The target is a BolA/IbaG family iron-sulfur metabolism protein.

Target sequence: MNQEELQAFLSEKLPDCSIRVSSPDGYHFEAEVVGERFEGMNRVKRQQTVYAVVSHLLADNTVHALSLKVRTPGEL

Starting antibody Fv, with heavy and light chains each numbered sequentially: VH: EVQLQQSGAELVKPGASVKLSCKASGYTSDIYVMHWVKQRPGRGLEWIGRIFGRNGVTKYNEKFKSKATLTVDKPSSTAYMQLSSLTSEDSAVYYCARNELSDGIAKSYWGQGTTLTVSS VL: QAVVTQESALTTSPGETVTLTCRSSTGAVTTSNYANWVQEKPDHLFTGLIGGTSNRFPGVPARFSGSLIGNKAALTITGAQTEDEAIYFCALVVDDLKVFGGGTKLTVL

Backbone model:
Amino acid sequence: MNQEELQAFLSEKLPDCSIRVSSPDGYHFEAEVVGERFEGMNRVKRQQTVYAVVSHLLADNTVHALSLKVRTPGEL
Amino acid sequence: EVQLQQSGAELVKPGASVKLSCKASGYTSDIYVMHWVKQRPGRGLEWIGRIFGRNGVTKYNEKFKSKATLTVDKPSSTAYMQLSSLTSEDSAVYYCARNELSDGIAKSYWGQGTTLTVSS
Amino acid sequence: QAVVTQESALTTSPGETVTLTCRSSTGAVTTSNYANWVQEKPDHLFTGLIGGTSNRFPGVPARFSGSLIGNKAALTITGAQTEDEAIYFCALVVDDLKVFGGGTKLTVL
Repeated sequence: MNQEELQAFLSEKLPDCSIRVSSPDGYHFEAEVVGERFEGMNRVKRQQTVYAVVSHLLADNTVHALSLKVRTPGEL
Repeated sequence: EVQLQQSGAELVKPGASVKLSCKASGYTSDIYVMHWVKQRPGRGLEWIGRIFGRNGVTKYNEKFKSKATLTVDKPSSTAYMQLSSLTSEDSAVYYCARNELSDGIAKSYWGQGTTLTVSS
Repeated sequence: QAVVTQESALTTSPGETVTLTCRSSTGAVTTSNYANWVQEKPDHLFTGLIGGTSNRFPGVPARFSGSLIGNKAALTITGAQTEDEAIYFCALVVDDLKVFGGGTKLTVL
């Protein structure tokens, strides 16, 4: 799975979020996610919410490693 | 580089409505919020509200909730603010300010301002 | 509604270090207030300087830095220059609302 495919997958599962995925080496992915659904959540809860969407891709090693930056529109 | 071009000065009568525009050009990020700000002479800045570029969801300062309506037109890369039921208190310079996130880097751009004069 | 307070005016000299502060009526300023600093120069020229407390926007001179000091947000200009004479506004996010301070007029003599 490349960065464009993961970005499309996350965008489908989180349709009201702005999402950008990068992976220069094809192994380590970083996702930036911005959405109102994260209002009132701490950093851990935000990450858990996004990781739950891709848990199967991490478990079967389709995505080797994923780091997250999760924000709300109010934080921009 | 992003540039924000705001619409020209407006002279309007009390009770009317006006729609101000803010067009973004250049290499824009699709992760952005557009803010709108009011400046009266000698009175500093007042935040009117914001609109999320992804879905058009807005948040307003309570003082402006019945005064201002924020929208975006994605095909033209233009944000709008409509001000209704104008009074002399609405005479001000209005700014759009675009905050973007691109590859973890935050960027901030301001328009040149639009002068609104409400004259009875 | 929250009130954000800044010094009305400060005077400094070229080469000096000056610190502007930004206080909230609701309590201590933290990173969760996403302090933002904006410069206004003559003819309504606004330039964003700092976002998210300490993140300098691209193209902003390195002499500008943002921090938290003693329950306030702070903008520090290390080695002020004559072109830094301007009005500086801070904004804080409080309860998902953005609130501007009254602005600090910085004079550089």

All structures and binding effects here are predicted by computer, not measured.

## Trial 1: light 31 and 96

Would T to E at light position 31, with D to N at light position 96, be a gain or a loss for predicted binding? A gain, and this design becomes the template.

Light D96, in CDR-L3, sits near the target's E39, which is also negative. Neutral N96 hydrogen bonds and packs with E39, and heavy R50 gains a salt bridge to it, though heavy N55 loses its hydrogen bond to target E36. Light 31 makes no steady contact either way, so relief of charge repulsion is the likelier explanation.

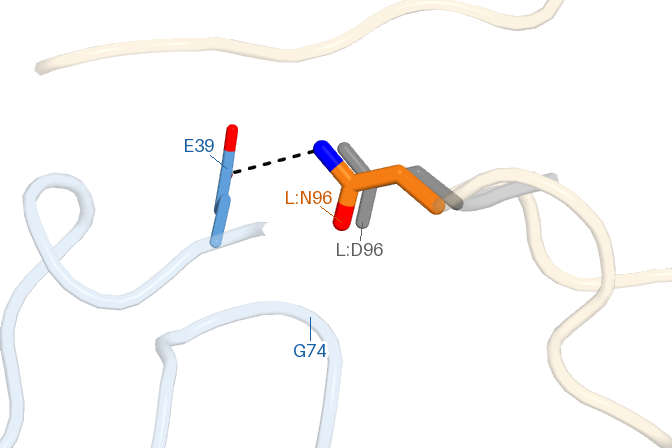
Light D to N at position 96 near target E39 and G74, with the old side chain gray, the new one orange and target residues blue. In every panel, a dashed line is a polar contact in that particular model; the text counts only contacts that most of the models share.

## Trial 2: heavy 31 and 35

Good or bad for predicted binding: I to R at heavy position 31 and H to Y at heavy position 35? Bad.

In CDR-H1, I31 rests on the target's strand residues S18, R20 and V34. R31 gives up V34 and brings a positive charge near R20, whose salt bridge shifts from heavy D30 to heavy D103. Y35 loses the hydrogen bond from H35 to the target's L76 backbone, though heavy N99 picks one up. Either change could be responsible.

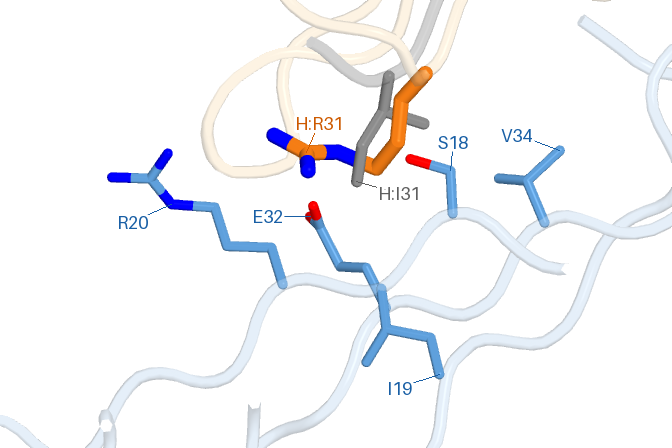
Heavy I to R at position 31, with target S18, R20 and V34.

## Trial 3: heavy 55 and light 34

Do N to R at heavy position 55 and Y to R at light position 34 make a better or a worse binder? A far worse one, the model predicts.

Heavy N55, in CDR-H2, only grazes the target. R55 hydrogen bonds to the target's P15 backbone, while neighboring heavy R54 loses its hold on P15 and C17. In CDR-L1, R34 still packs on target E75 but bonds to its backbone, where Y34 bonds to the side chain. The new bonds seem poor replacements for the old.

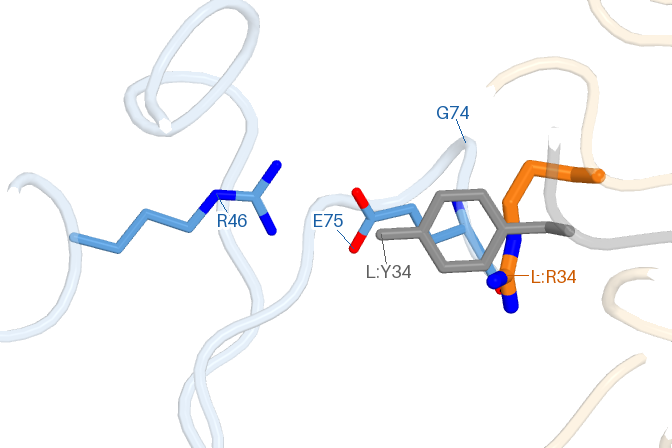
Light Y to R at position 34, with target R46, G74 and E75.

## Trial 4: heavy 55

Would N to L at heavy position 55, on its own, be a gain or a loss? A large predicted loss.

L55 packs on the target's D16 and C17, but heavy R54 again loses its hydrogen bonds to the P15 and C17 backbone, and heavy R50 comes off target G74. Although N55 has little contact itself, it may help position its loop.

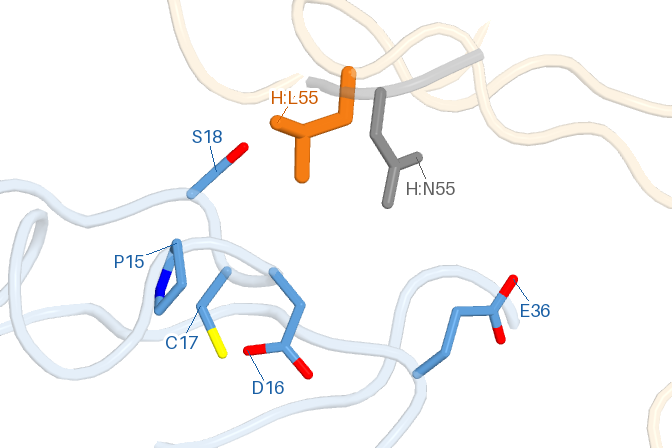
Heavy N to L at position 55, with target P15, D16, C17 and E36.

## Trial 5: heavy 52 and 55

Good or bad: F to V at heavy position 52 and N to K at heavy position 55? Very bad for predicted binding.

The model cannot place this variant with confidence, so its contacts are unknown. In the template, the ring of heavy F52 spans target S18, V34, E36 and P73. Valine is probably too small to do the same, but replacing N55 may be damaging too.

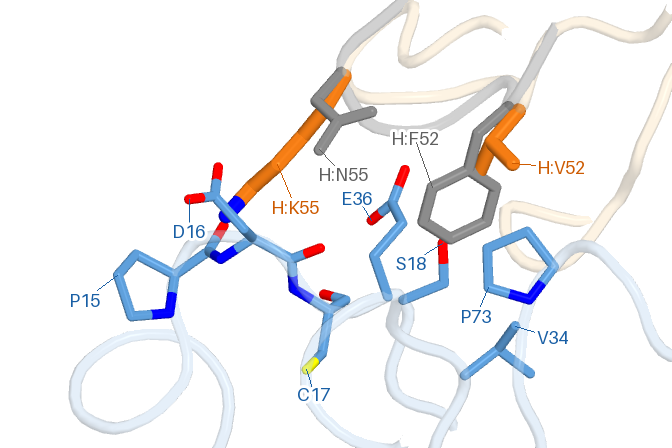
Heavy F to V at position 52 and N to K at position 55, laid onto the template's pose near target D16, S18, V34, E36 and P73.

## Trial 6: heavy 31 and 50

Is the binder better or worse with I to V at heavy position 31 and R to P at heavy position 50? It is predicted to be far worse.

Again, no reliable pose emerges. In the template, CDR-H2's R50 pairs with target E39 and lies against P73 and G74. Proline lacks that charge and reach and may distort the backbone, while valine shortens the side chain that covers target S18, R20 and V34.

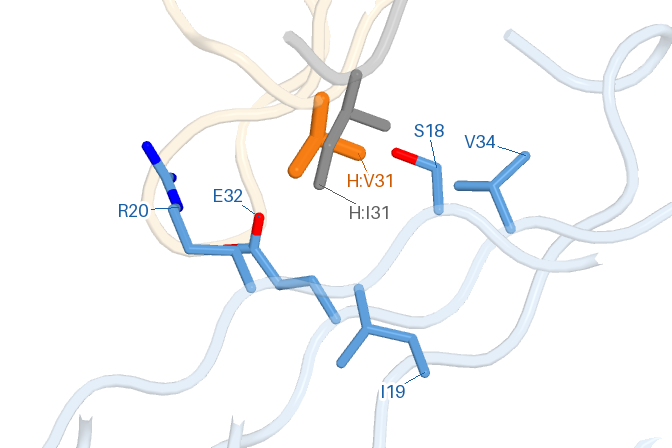
Heavy I to V at position 31, with target S18, R20 and V34.

## Trial 7: heavy 101 and light 96

Would L to M at heavy position 101, with N to R at light position 96, be a gain or a loss? A large loss in predicted binding.

In CDR-H3, L101 packs on target R71 and L76, and M101 keeps only L76. Light R96 forms a salt bridge with target E39, but heavy R50 loses its own. The arginines may compete for E39, so an opposite charge need not improve on a neutral amide.

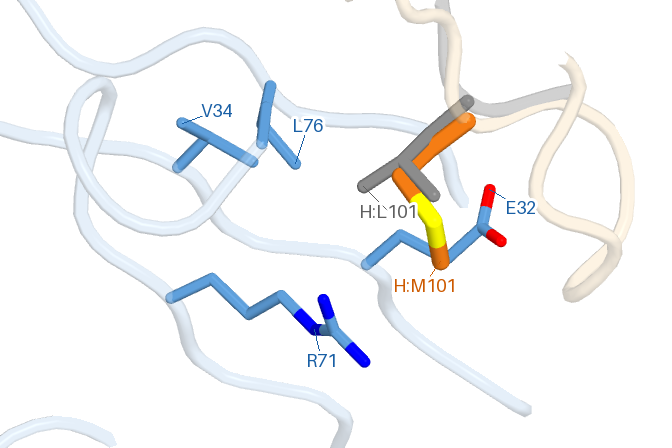
Heavy L to M at position 101, with target E32, V34, R71 and L76.

## Trial 8: heavy 106 and light 98

Good or bad for predicted binding: A to I at heavy position 106 and K to R at light position 98? Good, and both changes join the template.

Heavy A106, in CDR-H3, has no steady contact, whereas the larger I106 packs on L76, the last residue of the target sequence. Light K98, in CDR-L3, only brushes L76, while R98 hydrogen bonds to its backbone. Either the nonpolar cover or the polar anchor could account for the gain, or both.

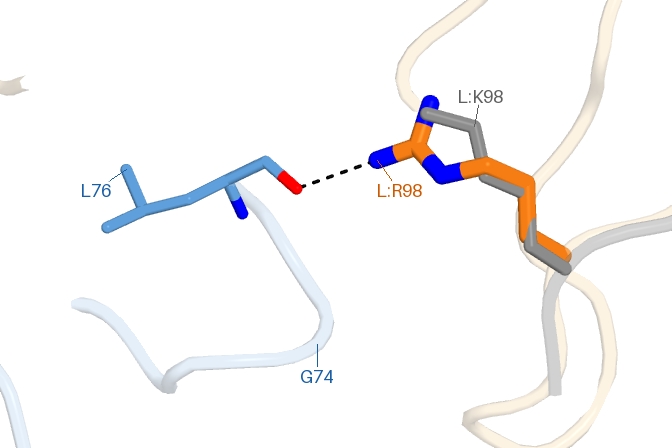
Light K to R at position 98, with target G74 and L76.

## Trial 9: heavy 102

Does S to T at heavy position 102 make a better or a worse binder? Neither; predicted binding stays comparable, and the template keeps S102.

This CDR-H3 serine skims target R20, and threonine skims R20 and E32. The extra methyl group seems to find little to pack against.

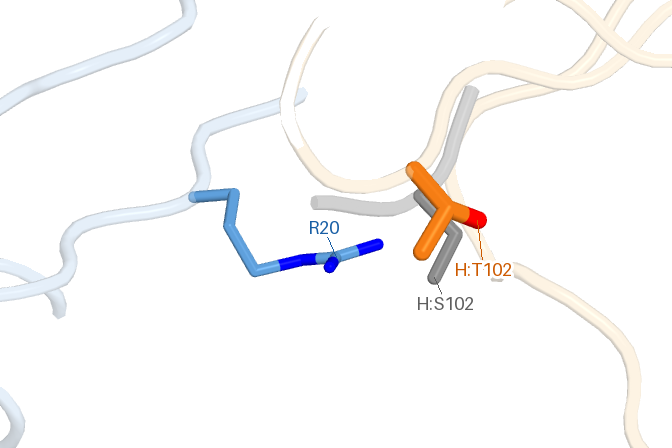
Heavy S to T at position 102, with target R20.

## Trial 10: heavy 55 and 101

Would N to D at heavy position 55, with L to I at heavy position 101, be a gain or a loss? The prediction is a large loss.

D55 stays at the fringe of target D16, but now carries the same charge. I101 keeps the packing on target E32 and R71 and adds L76. Elsewhere, heavy R50 loses its salt bridge to E39 and heavy G104 its backbone hydrogen bond to E32, which may outweigh the added packing.

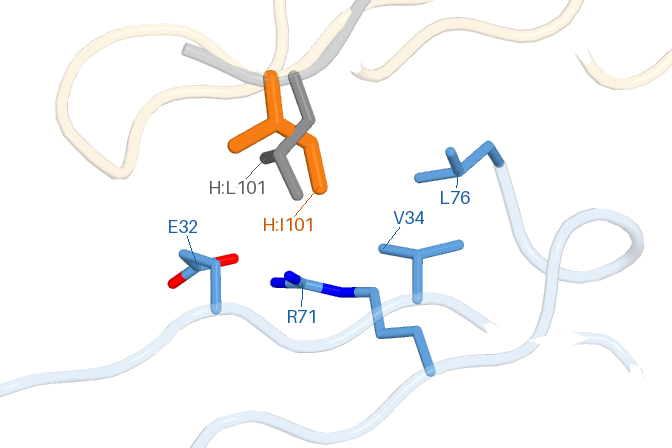
Heavy L to I at position 101, with target E32, V34, R71 and L76.

## Trial 11: heavy 52 and 57

Good or bad: F to Y at heavy position 52 and V to Y at heavy position 57? Very bad, by prediction.

Y52 keeps the packing on target V34 and P73 and adds hydrogen bonds to S18 and the V34 backbone. Y57, also in CDR-H2, lies on target E36 as V57 does. Heavy L101 slips off target R71. The added bulk may shift the fit, but the contacts do not clearly explain so large a drop.

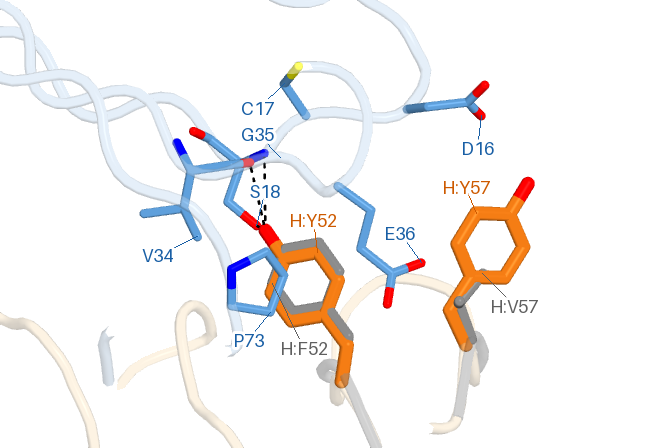
Heavy F to Y at position 52 and V to Y at position 57, with target S18, V34, E36 and P73.

## Trial 12: heavy 30 and 102

Is the binder better or worse with D to P at heavy position 30 and S to P at heavy position 102? Worse, in the model.

D30, in CDR-H1, forms a salt bridge with target R20, while P30 merely brushes S18. P102 gains a backbone hydrogen bond to R20. That may not repay the lost charge pairing, and the prolines also restrict their loops.

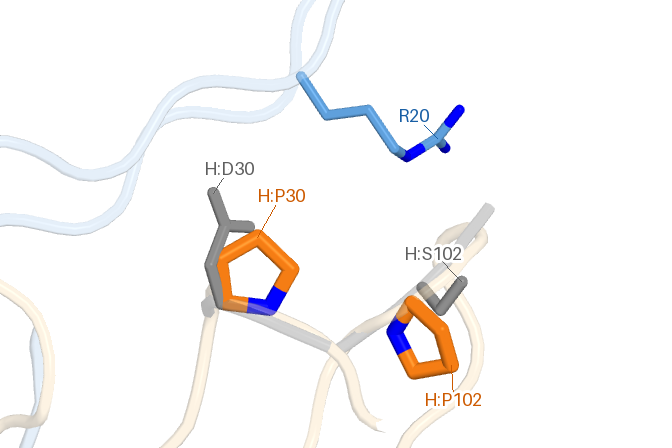
Heavy D to P at position 30 and S to P at position 102, with target R20.

## Trial 13: heavy 55 and light 93

Would N to D at heavy position 55, with V to A at light position 93, be a gain or a loss? A large computed loss.

Direct contacts hardly differ: heavy 55 still grazes target D16, and light 93, in CDR-L3, still grazes G74. As in trial 10, heavy R50 loses its salt bridge to E39. The repeat casts suspicion on D55, though neither trial tests it alone.

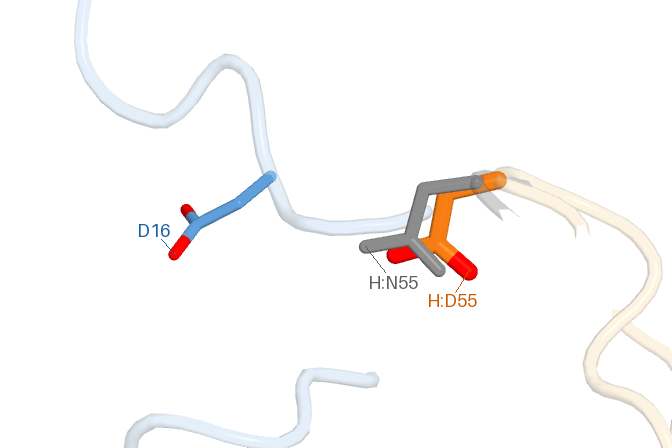
Heavy N to D at position 55, with target D16.

## Trial 14: heavy 50

Good or bad for predicted binding: R to K at heavy position 50? Very bad.

Lysine keeps the charge but loses the salt bridge to target E39 and most of the contact with P73 and G74. Heavy V33 and F52 also leave P73, and heavy R54 lets go of P15, although heavy G104 gains a backbone bond to target R71. Arginine's reach and flat guanidinium group appear to support the surrounding interface.

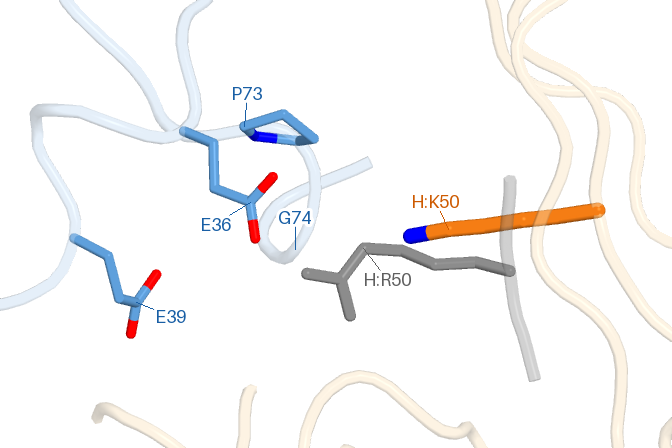
Heavy R to K at position 50, with target E39, P73 and G74.

## Trial 15: heavy 103

Does D to G at heavy position 103 make a better or a worse binder? Neither; it is predicted to be about the same, and the template keeps D103.

Either residue makes only glancing contact with target R20 and E32. With glycine, heavy L101 gains a backbone hydrogen bond to R20. This CDR-H3 side chain seems dispensable.

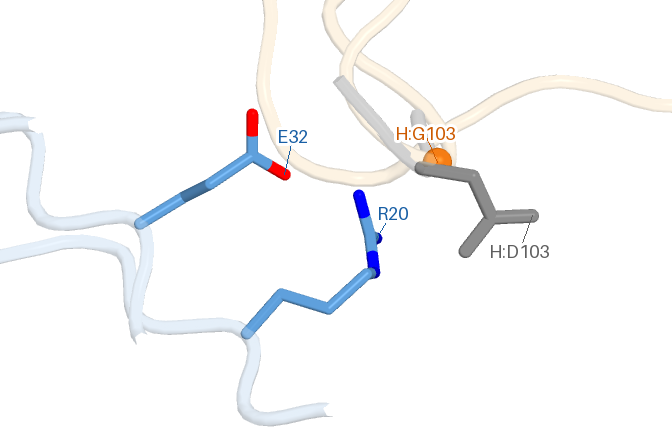
Heavy D to G at position 103, with target R20 and E32.

## Trial 16: light 93

Would V to L at light position 93 be a gain or a loss? A predicted gain, and L93 enters the template.

V93 hardly reaches target G74, while the longer leucine packs on both G74 and E75. It probably fills spare room, which fits with the shorter alanine making only faint contact in trial 13.

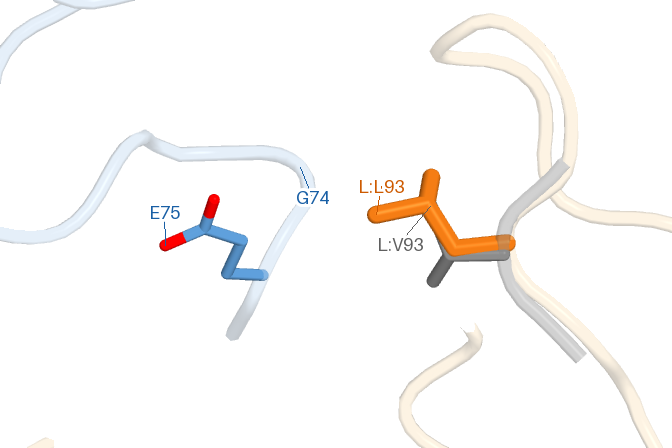
Light V to L at position 93, with target G74 and E75.

## Trial 17: heavy 31

Good or bad for predicted binding: I to L at heavy position 31? Very bad.

Leucine packs on target S18 and V34 just as isoleucine does. Heavy D30 even gains a backbone hydrogen bond to S18, and heavy R54 packs there too. The contacts do not explain the loss; isoleucine's exact shape may matter.

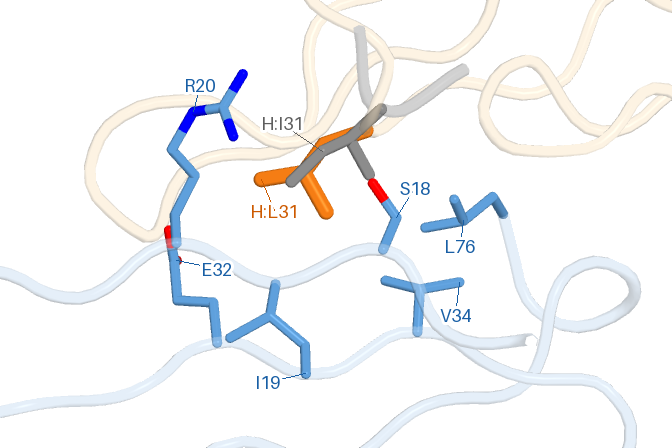
Heavy I to L at position 31, with target S18, R20 and V34.

## Trial 18: heavy 31 and 33

Do I to Q at heavy position 31 and V to I at heavy position 33 make a better or a worse binder? A far worse one, as modelled.

Q31 keeps the packing on target S18 and V34 and hydrogen bonds to the side chain and backbone of S18. I33, like V33, lies on target P73 and L76. But heavy H35 loses its bond to L76, and heavy R50 loses E39 and P73. The gains in CDR-H1 seem to come at the expense of established anchors.

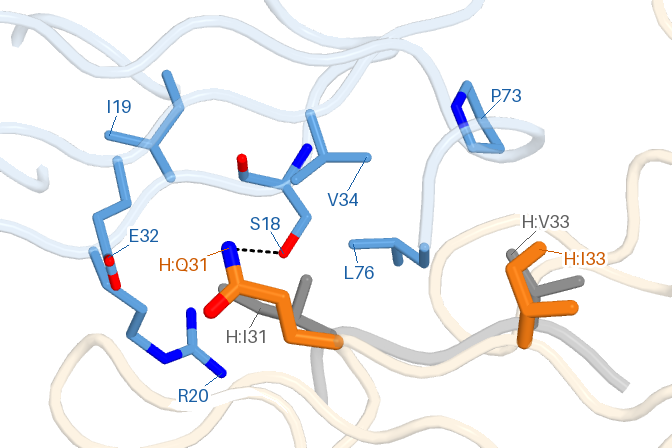
Heavy I to Q at position 31 and V to I at position 33, with target S18, V34, P73 and L76.

## What this target wants

The best design is the template from trial 16, carrying heavy I106 and light E31, L93, N96 and R98. It has a confidently modelled interface and is predicted to bind far better than the starting antibody.

Final sequence: VH: EVQLQQSGAELVKPGASVKLSCKASGYTSDIYVMHWVKQRPGRGLEWIGRIFGRNGVTKYNEKFKSKATLTVDKPSSTAYMQLSSLTSEDSAVYYCARNELSDGIIKSYWGQGTTLTVSS VL: QAVVTQESALTTSPGETVTLTCRSSTGAVTESNYANWVQEKPDHLFTGLIGGTSNRFPGVPARFSGSLIGNKAALTITGAQTEDEAIYFCALLVDNLRVFGGGTKLTVL

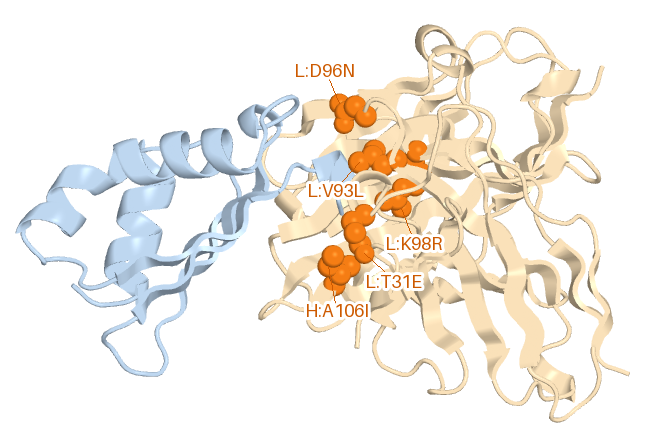
The final complex, with the target pale blue, the binder pale orange and side chains that differ from the start as orange spheres.

The predictions favor enclosing the target's last residues, P73 to L76. Nonpolar side chains at heavy 33 and 106 and light 93 pack against them, heavy H35 and light R98 hydrogen bond to the L76 backbone, and light Y34 holds E75. Target E39 is best served by arginine at heavy 50 and a neutral amide at light 96.

Along the target's strands, the predictions favor heavy I31 and F52 over S18 and V34, and heavy L101 against E32 and R71. Heavy R54 holds the backbone of target P15 and C17, with N55 kept beside it. Heavy 102 tolerates threonine and heavy 103 glycine, without benefit.

The models argue against a charge at light 96, against replacing heavy N55, and against even conservative swaps at heavy 31 and 50. Above all, they disfavor adding a contact at the cost of heavy R50's salt bridge or heavy R54's hold on the target backbone.